# Substitutions in a minibinder against a Halomonas CheW-like domain-containing protein

The target was a CheW-like domain-containing protein from Halomonas, possibly a single domain of it: MAIGAPNHSLDAASHVALVLFSAGHTLAAIEARHIAGLAKSAHLPRCANAECLLLNAPLLSVAPTHWLTLQDAKGAWQLGVTGDVVLAHTPITELFPLPSLVASRHVSPALRGLTLANQTVRLLFDGAALNPALALQP

The starting design was a 90-residue minibinder: MNLKKLAVATMAAYVMLNGSKIKKKKYQKHQKMFSKLAEIVELKDEEEDADEEEVLEDIKELMKKIAKELGLDGDEELEEIMEEVFEEMR

The site combined a nonpolar surface (target Phe96, Pro97, Pro99, Leu111, Leu114, Leu116, Val121 and Leu123) with two flanks. Binder helix 1 lay along that surface. Helix 2 met target His25, Thr26, Leu27, Gln119 and Val121 on one side, while helix 4 met Leu101, Val102 and Arg105 of a target helix on the other.

All structures and outcomes here were predicted by a model, and none was measured. Each variant was made from the running best, initially the starting design, and compared with it.

## 1. p.Leu6Val + p.Gln28Asp

Binder Leu6, in helix 1, packed on target Phe96, and Gln28, in helix 2, lay against target His25 and hydrogen-bonded to it. Computed binding went down sharply. The model could not place the variant with confidence. Both replacements are shorter and less suited to a helix, so either could have been responsible.

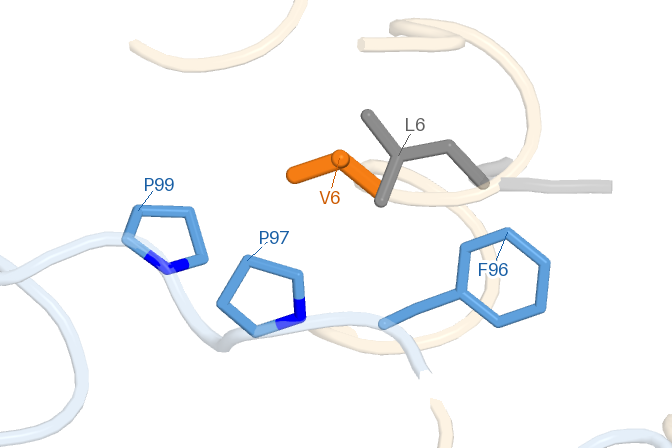
p.Leu6Val near target Phe96, Pro97 and Pro99, with the old side chain gray, the new one orange and target residues blue. In every panel, a dashed line is a polar contact in that particular model; the text counts only contacts that most of the models share.

## 2. p.Leu17Ile + p.Phe34Ile

Binder Leu17, in helix 1, touched target Leu111, while Phe34, in helix 2, rested on target Val121. The pair sent computed binding far down. Each isoleucine kept its predecessor's partner, so these contacts did not explain the drop. Elsewhere, binder Leu6 reached target Pro99, but binder Lys5 lost its salt bridge to target Glu94 and binder Val8 left target Leu116.

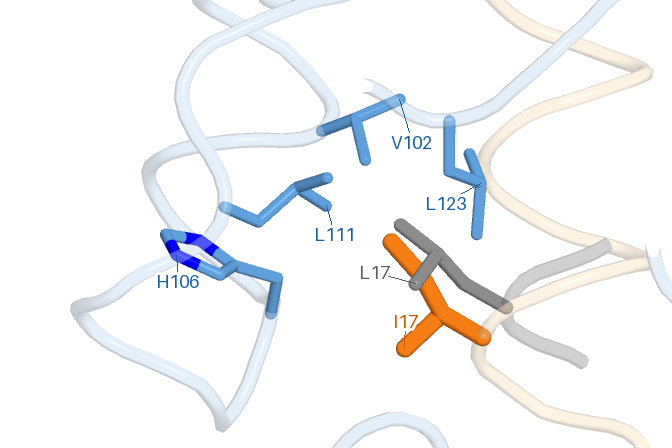
p.Leu17Ile among target Val102, His106, Leu111 and Leu123.

## 3. p.Gln31Asn + p.Phe34Leu

In helix 2, binder Gln31 packed on target Leu27 and hydrogen-bonded to the backbone of target Val121, the residue that binder Phe34 touched. Computed binding went down steeply. Asn31 stayed on target Leu27 but bonded to the backbone of target His25 instead, and Leu34 made no lasting contact. The shorter side chains may have left target Val121 poorly covered, though their effects could not be separated.

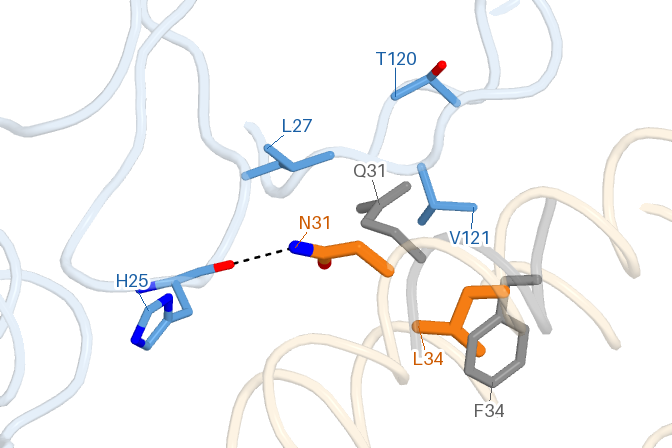
p.Gln31Asn + p.Phe34Leu beside target His25, Leu27, Thr120 and Val121.

## 4. p.Leu17Arg

Binder Leu17 made a nonpolar contact with target Leu111. With arginine there, computed binding went far down, and no reliable complex emerged. A long, charged side chain was probably costly to bury against leucine, and nearby target Arg105 may have repelled it.

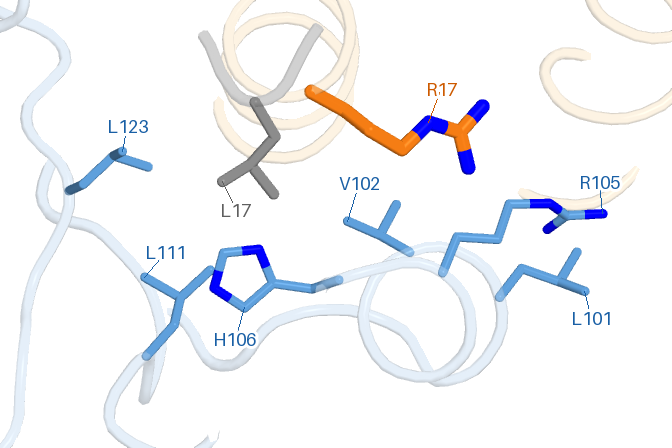
p.Leu17Arg, laid onto the earlier design's pose, near target Val102, Arg105, His106, Leu111 and Leu123.

## 5. p.Leu6Ile

This substitution moved the branch point of binder Leu6, which lay against target Phe96. Computed binding stayed about level, and the variant was not kept. Ile6 had no persistent target contact, and binder Val8 came off target Leu116. Leucine's contact with target Phe96 therefore seemed dispensable, at least when an equally large nonpolar residue took its place.

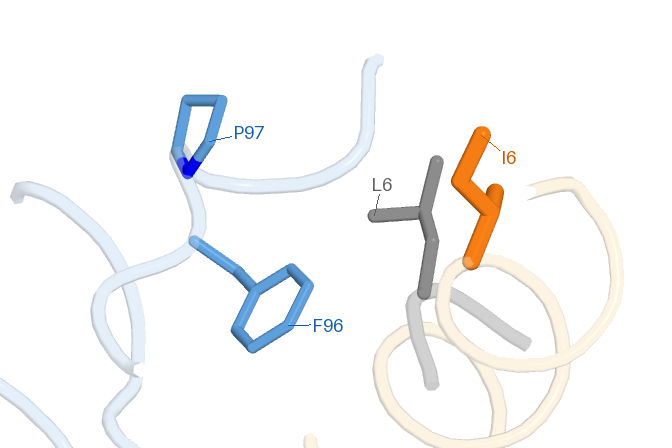
p.Leu6Ile beside target Phe96 and Pro97.

## 6. p.Ala12Phe

Binder Ala12, in helix 1, set its methyl group against target Val121. Down went computed binding, by a wide margin, and the binder's placement became uncertain. The helix probably approached the target strand too closely here to admit an aromatic ring.

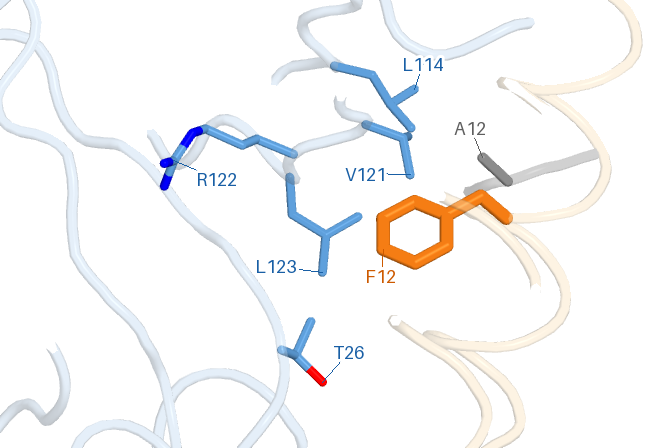
p.Ala12Phe among target Thr26, Leu114, Val121, Arg122 and Leu123.

## 7. p.Lys24Arg

Binder Lys24, in helix 2, only grazed target Ser61. The exchange left computed binding essentially unchanged and was not carried forward. Arg24 brushed the same serine, as might be expected of a similarly charged residue at the edge of the interface.

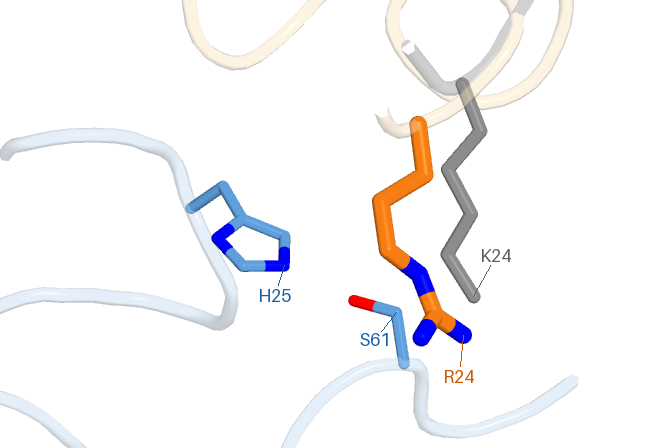
p.Lys24Arg near target His25 and Ser61.

## 8. p.Tyr14Phe

Binder Tyr14, in helix 1, had no regular contact with the target. On removal of its hydroxyl group, computed binding went up, and the variant became the running best.

Phe14 made no regular contact either. Elsewhere, binder Met1, Leu17 and Ser35 gained packing on target Phe96, Leu123 and Gln119, respectively, while the binder's Lys5 salt bridge and Val8 contact lapsed. The benefit was presumably indirect: a less polar ring may have settled better among the binder's own helices.

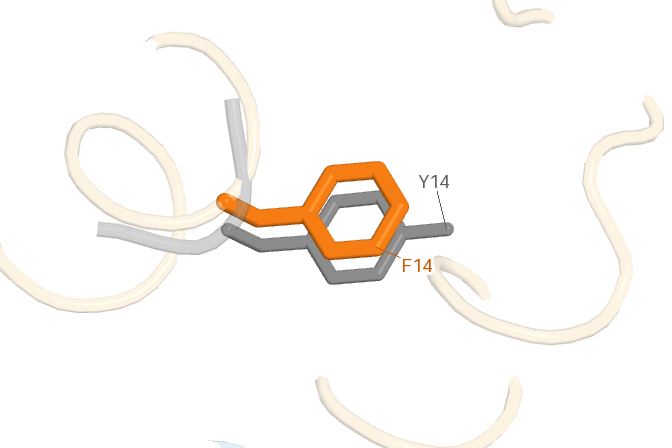
p.Tyr14Phe, with no target residue close enough to be drawn.

## 9. p.Ser20Val

Binder Ser20, in helix 1, held no steady contact with the target. Valine drove computed binding far down and left the model unsure how the proteins met. Contacts offered no explanation, although a β-branched side chain might have disturbed this part of the helix.

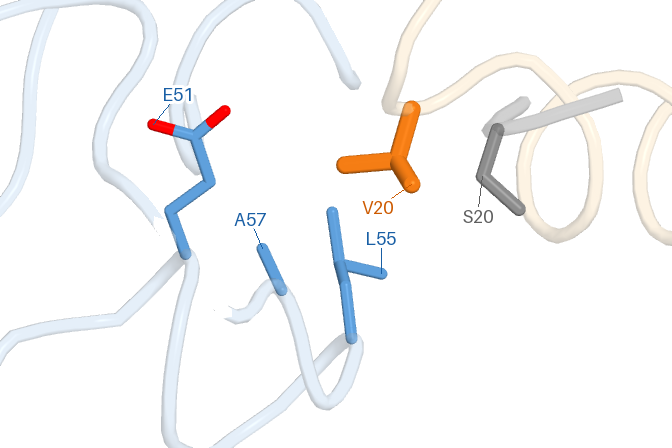
p.Ser20Val, laid onto the earlier design's pose, near target Glu51, Leu55 and Ala57.

## 10. p.Tyr27Gln + p.Gln28Glu

Binder Tyr27 and Gln28, in helix 2, both packed on target His25, and the tyrosine also hydrogen-bonded to target Thr26. Computed binding went down heavily. Glu28 still touched target His25, but Gln27 no longer engaged the target, and binder Ile81 left target Val102. Losing the tyrosine's ring and hydroxyl was a plausible cause, though the added negative charge could also have contributed.

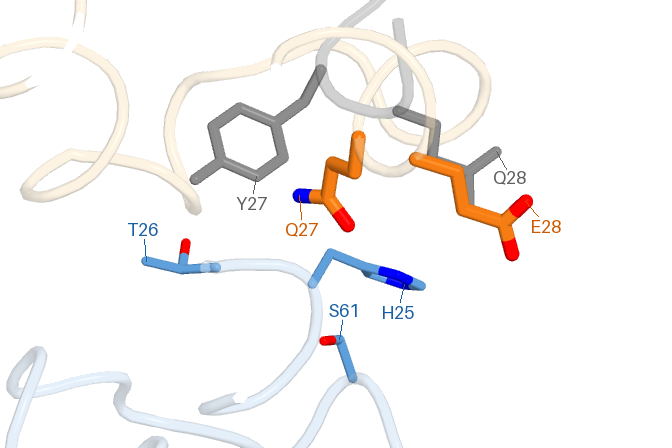
p.Tyr27Gln + p.Gln28Glu near target His25, Thr26 and Ser61.

## 11. p.Ala12Val + p.Gln31Trp

Binder Ala12 touched target Val121, and binder Gln31 lay on target Leu27. With both enlarged, computed binding went down a long way, and no dependable arrangement was found. Crowding at position 12 would agree with the phenylalanine result, but the bulky tryptophan might have been enough by itself.

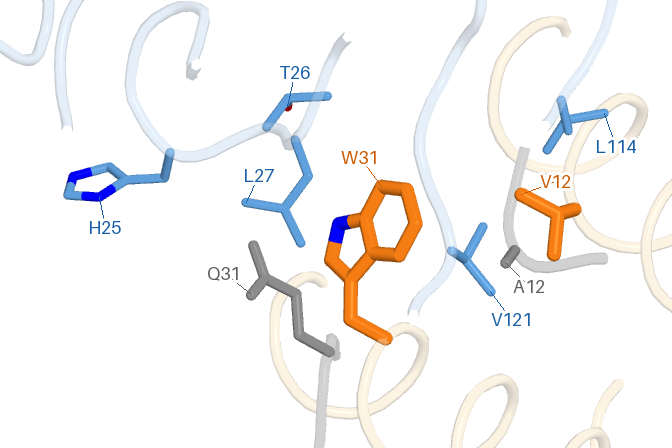
p.Ala12Val + p.Gln31Trp among target His25, Thr26, Leu27, Leu114 and Val121.

## 12. p.Tyr27Phe + p.Glu80Arg

Binder Tyr27 packed on target His25 and bonded to target Thr26, while Glu80, in helix 4, formed a salt bridge with target Arg105. The combination took computed binding far down, leaving the pose in doubt. Phenylalanine lacks tyrosine's hydrogen-bonding hydroxyl, and Arg80 would have faced a like charge. Either change could have accounted for the loss.

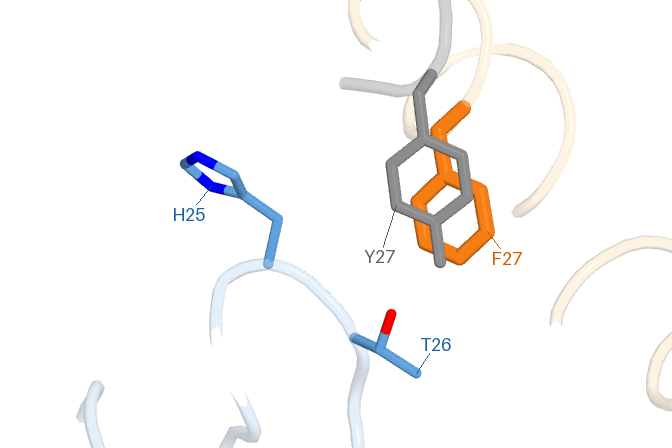
p.Tyr27Phe beside target His25 and Thr26.

## 13. p.Glu77Phe

Binder Glu77, in helix 4, lay along target Arg105 and formed a salt bridge with it. Computed binding went down severely. Phe77 found no stable partner, and the interface shifted: binder Glu84 reached target Pro99 and Ser100, while binder Tyr27 and Gln31 lost their packing on target His25 and Leu27. The charge pair had probably helped hold the whole binder in position.

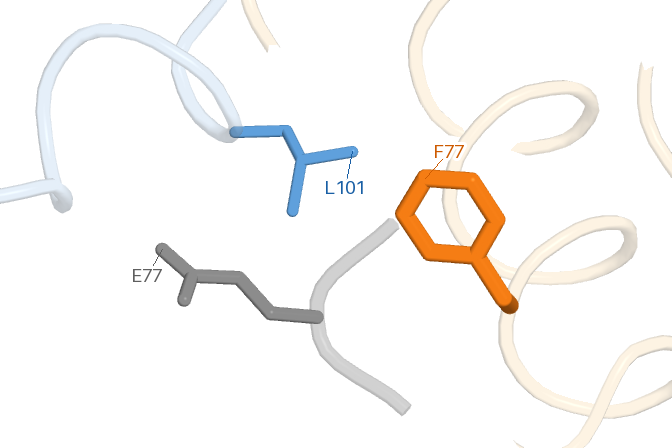
p.Glu77Phe near target Leu101, with the old binder laid onto the new pose.

## 14. p.Leu6Ser

Here a small polar residue replaced binder Leu6, the neighbor of target Phe96. Computed binding went down drastically, and the model settled on no convincing complex. Since isoleucine had been tolerated without a steady target contact, the likely problem was lost nonpolar bulk, which may also have supported the binder's fold.

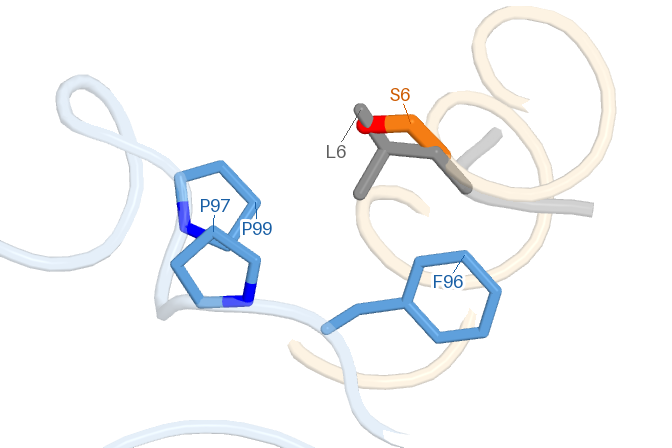
p.Leu6Ser near target Phe96, Pro97 and Pro99.

## 15. p.Glu39Lys

Binder Glu39, in helix 2, rested against target Gln119. Reversing its charge barely moved computed binding, so the running best stood. Lys39 packed on the same glutamine, binder Glu42 gained a hydrogen bond to it, and binder Leu17 left target Leu123. A neutral, polar partner apparently accepted either charge.

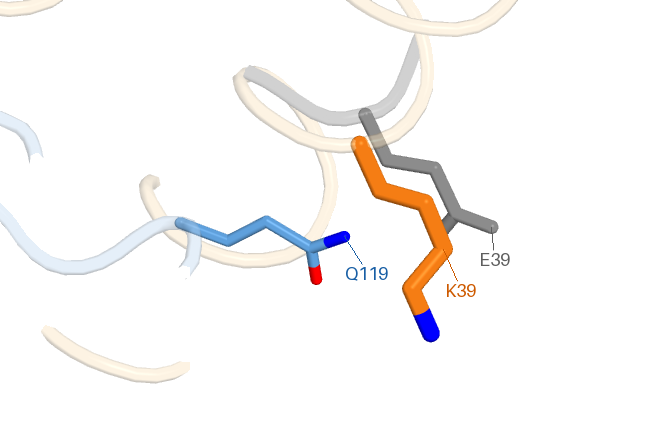
p.Glu39Lys beside target Gln119.

## 16. p.Leu6Trp + p.Glu77Asp

Binder Leu6 packed on target Phe96, and binder Glu77 both packed on and paired with target Arg105. Computed binding went up, and this variant took over as the running best.

Trp6 spread across target Phe96, Pro97 and Pro99 and hydrogen-bonded to the backbone of Pro97. Asp77 gave up the packing but kept the salt bridge. Binder Leu17 also reached target His106, and binder Glu42 bonded to target Gln119. An indole suits such a patch, offering a flat face to proline rings and an NH to a backbone carbonyl. That made tryptophan an attractive explanation, but neither substitution was tested alone.

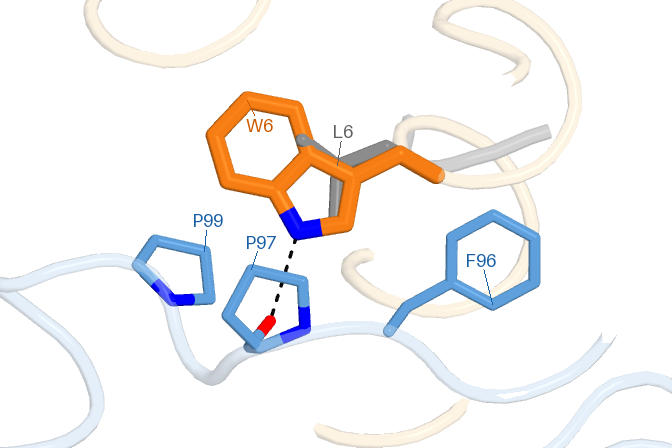
p.Leu6Trp beside target Phe96, Pro97 and Pro99.

## 17. p.Ala13Lys

Binder Ala13, in helix 1, sat against target Leu114. Lysine brought computed binding far down, and the complex could no longer be modelled confidently. Its length and charge were both probably ill suited to this close, nonpolar contact.

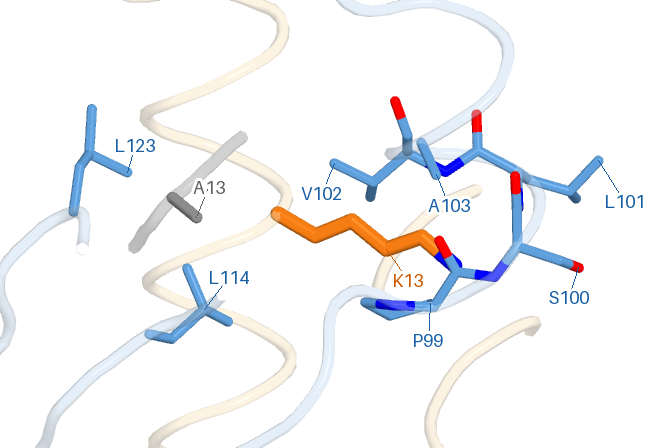
p.Ala13Lys, laid onto the earlier design's pose, near target Pro99, Val102, Leu114 and Leu123.

## The final design

The best design overall was variant 16, carrying p.Leu6Trp + p.Tyr14Phe + p.Glu77Asp. Its computed binding was far above that of the starting design, and its interface was predicted with confidence.

Its sequence was: MNLKKWAVATMAAFVMLNGSKIKKKKYQKHQKMFSKLAEIVELKDEEEDADEEEVLEDIKELMKKIAKELGLDGDEDLEEIMEEVFEEMR

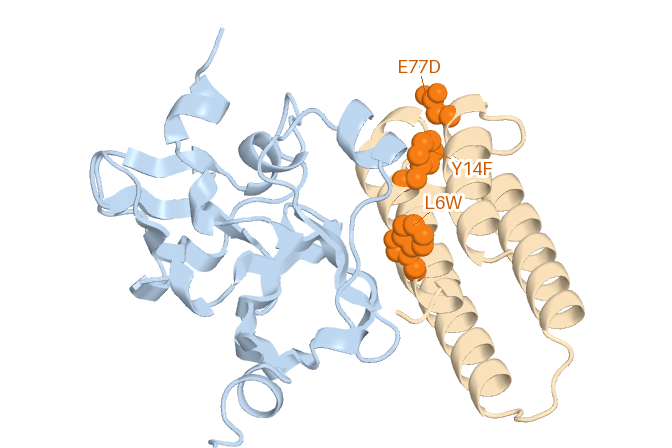
The whole final complex, with the target pale blue, the binder pale orange and the side chains that differ from the start as orange spheres.

## What this target wants from a binder

The predictions favored a nonpolar helix 1 fitted closely to the target. That meant small alanines at binder positions 12 and 13, against target Val121 and Leu114, and leucine at 17, near target Leu111 and Leu123. Position 6 suited a large nonpolar residue, with tryptophan covering target Phe96, Pro97 and Pro99 in the best design. Away from direct contact, phenylalanine was preferred to tyrosine at 14, and serine to valine at 20.

On the flanks, the predictions favored acidic residues facing target Arg105, at binder position 77 and probably 80. They also supported keeping binder Tyr27, Gln28, Gln31 and Phe34 along target His25, Thr26, Leu27 and Val121, although these were changed only in pairs. Peripheral binder positions 24 and 39 tolerated the substitutions tried.

The changes to avoid, by these predictions, were bulk at binder position 12, long positive side chains at 13 or 17, a small polar residue at 6, and loss of the negative charge opposite target Arg105.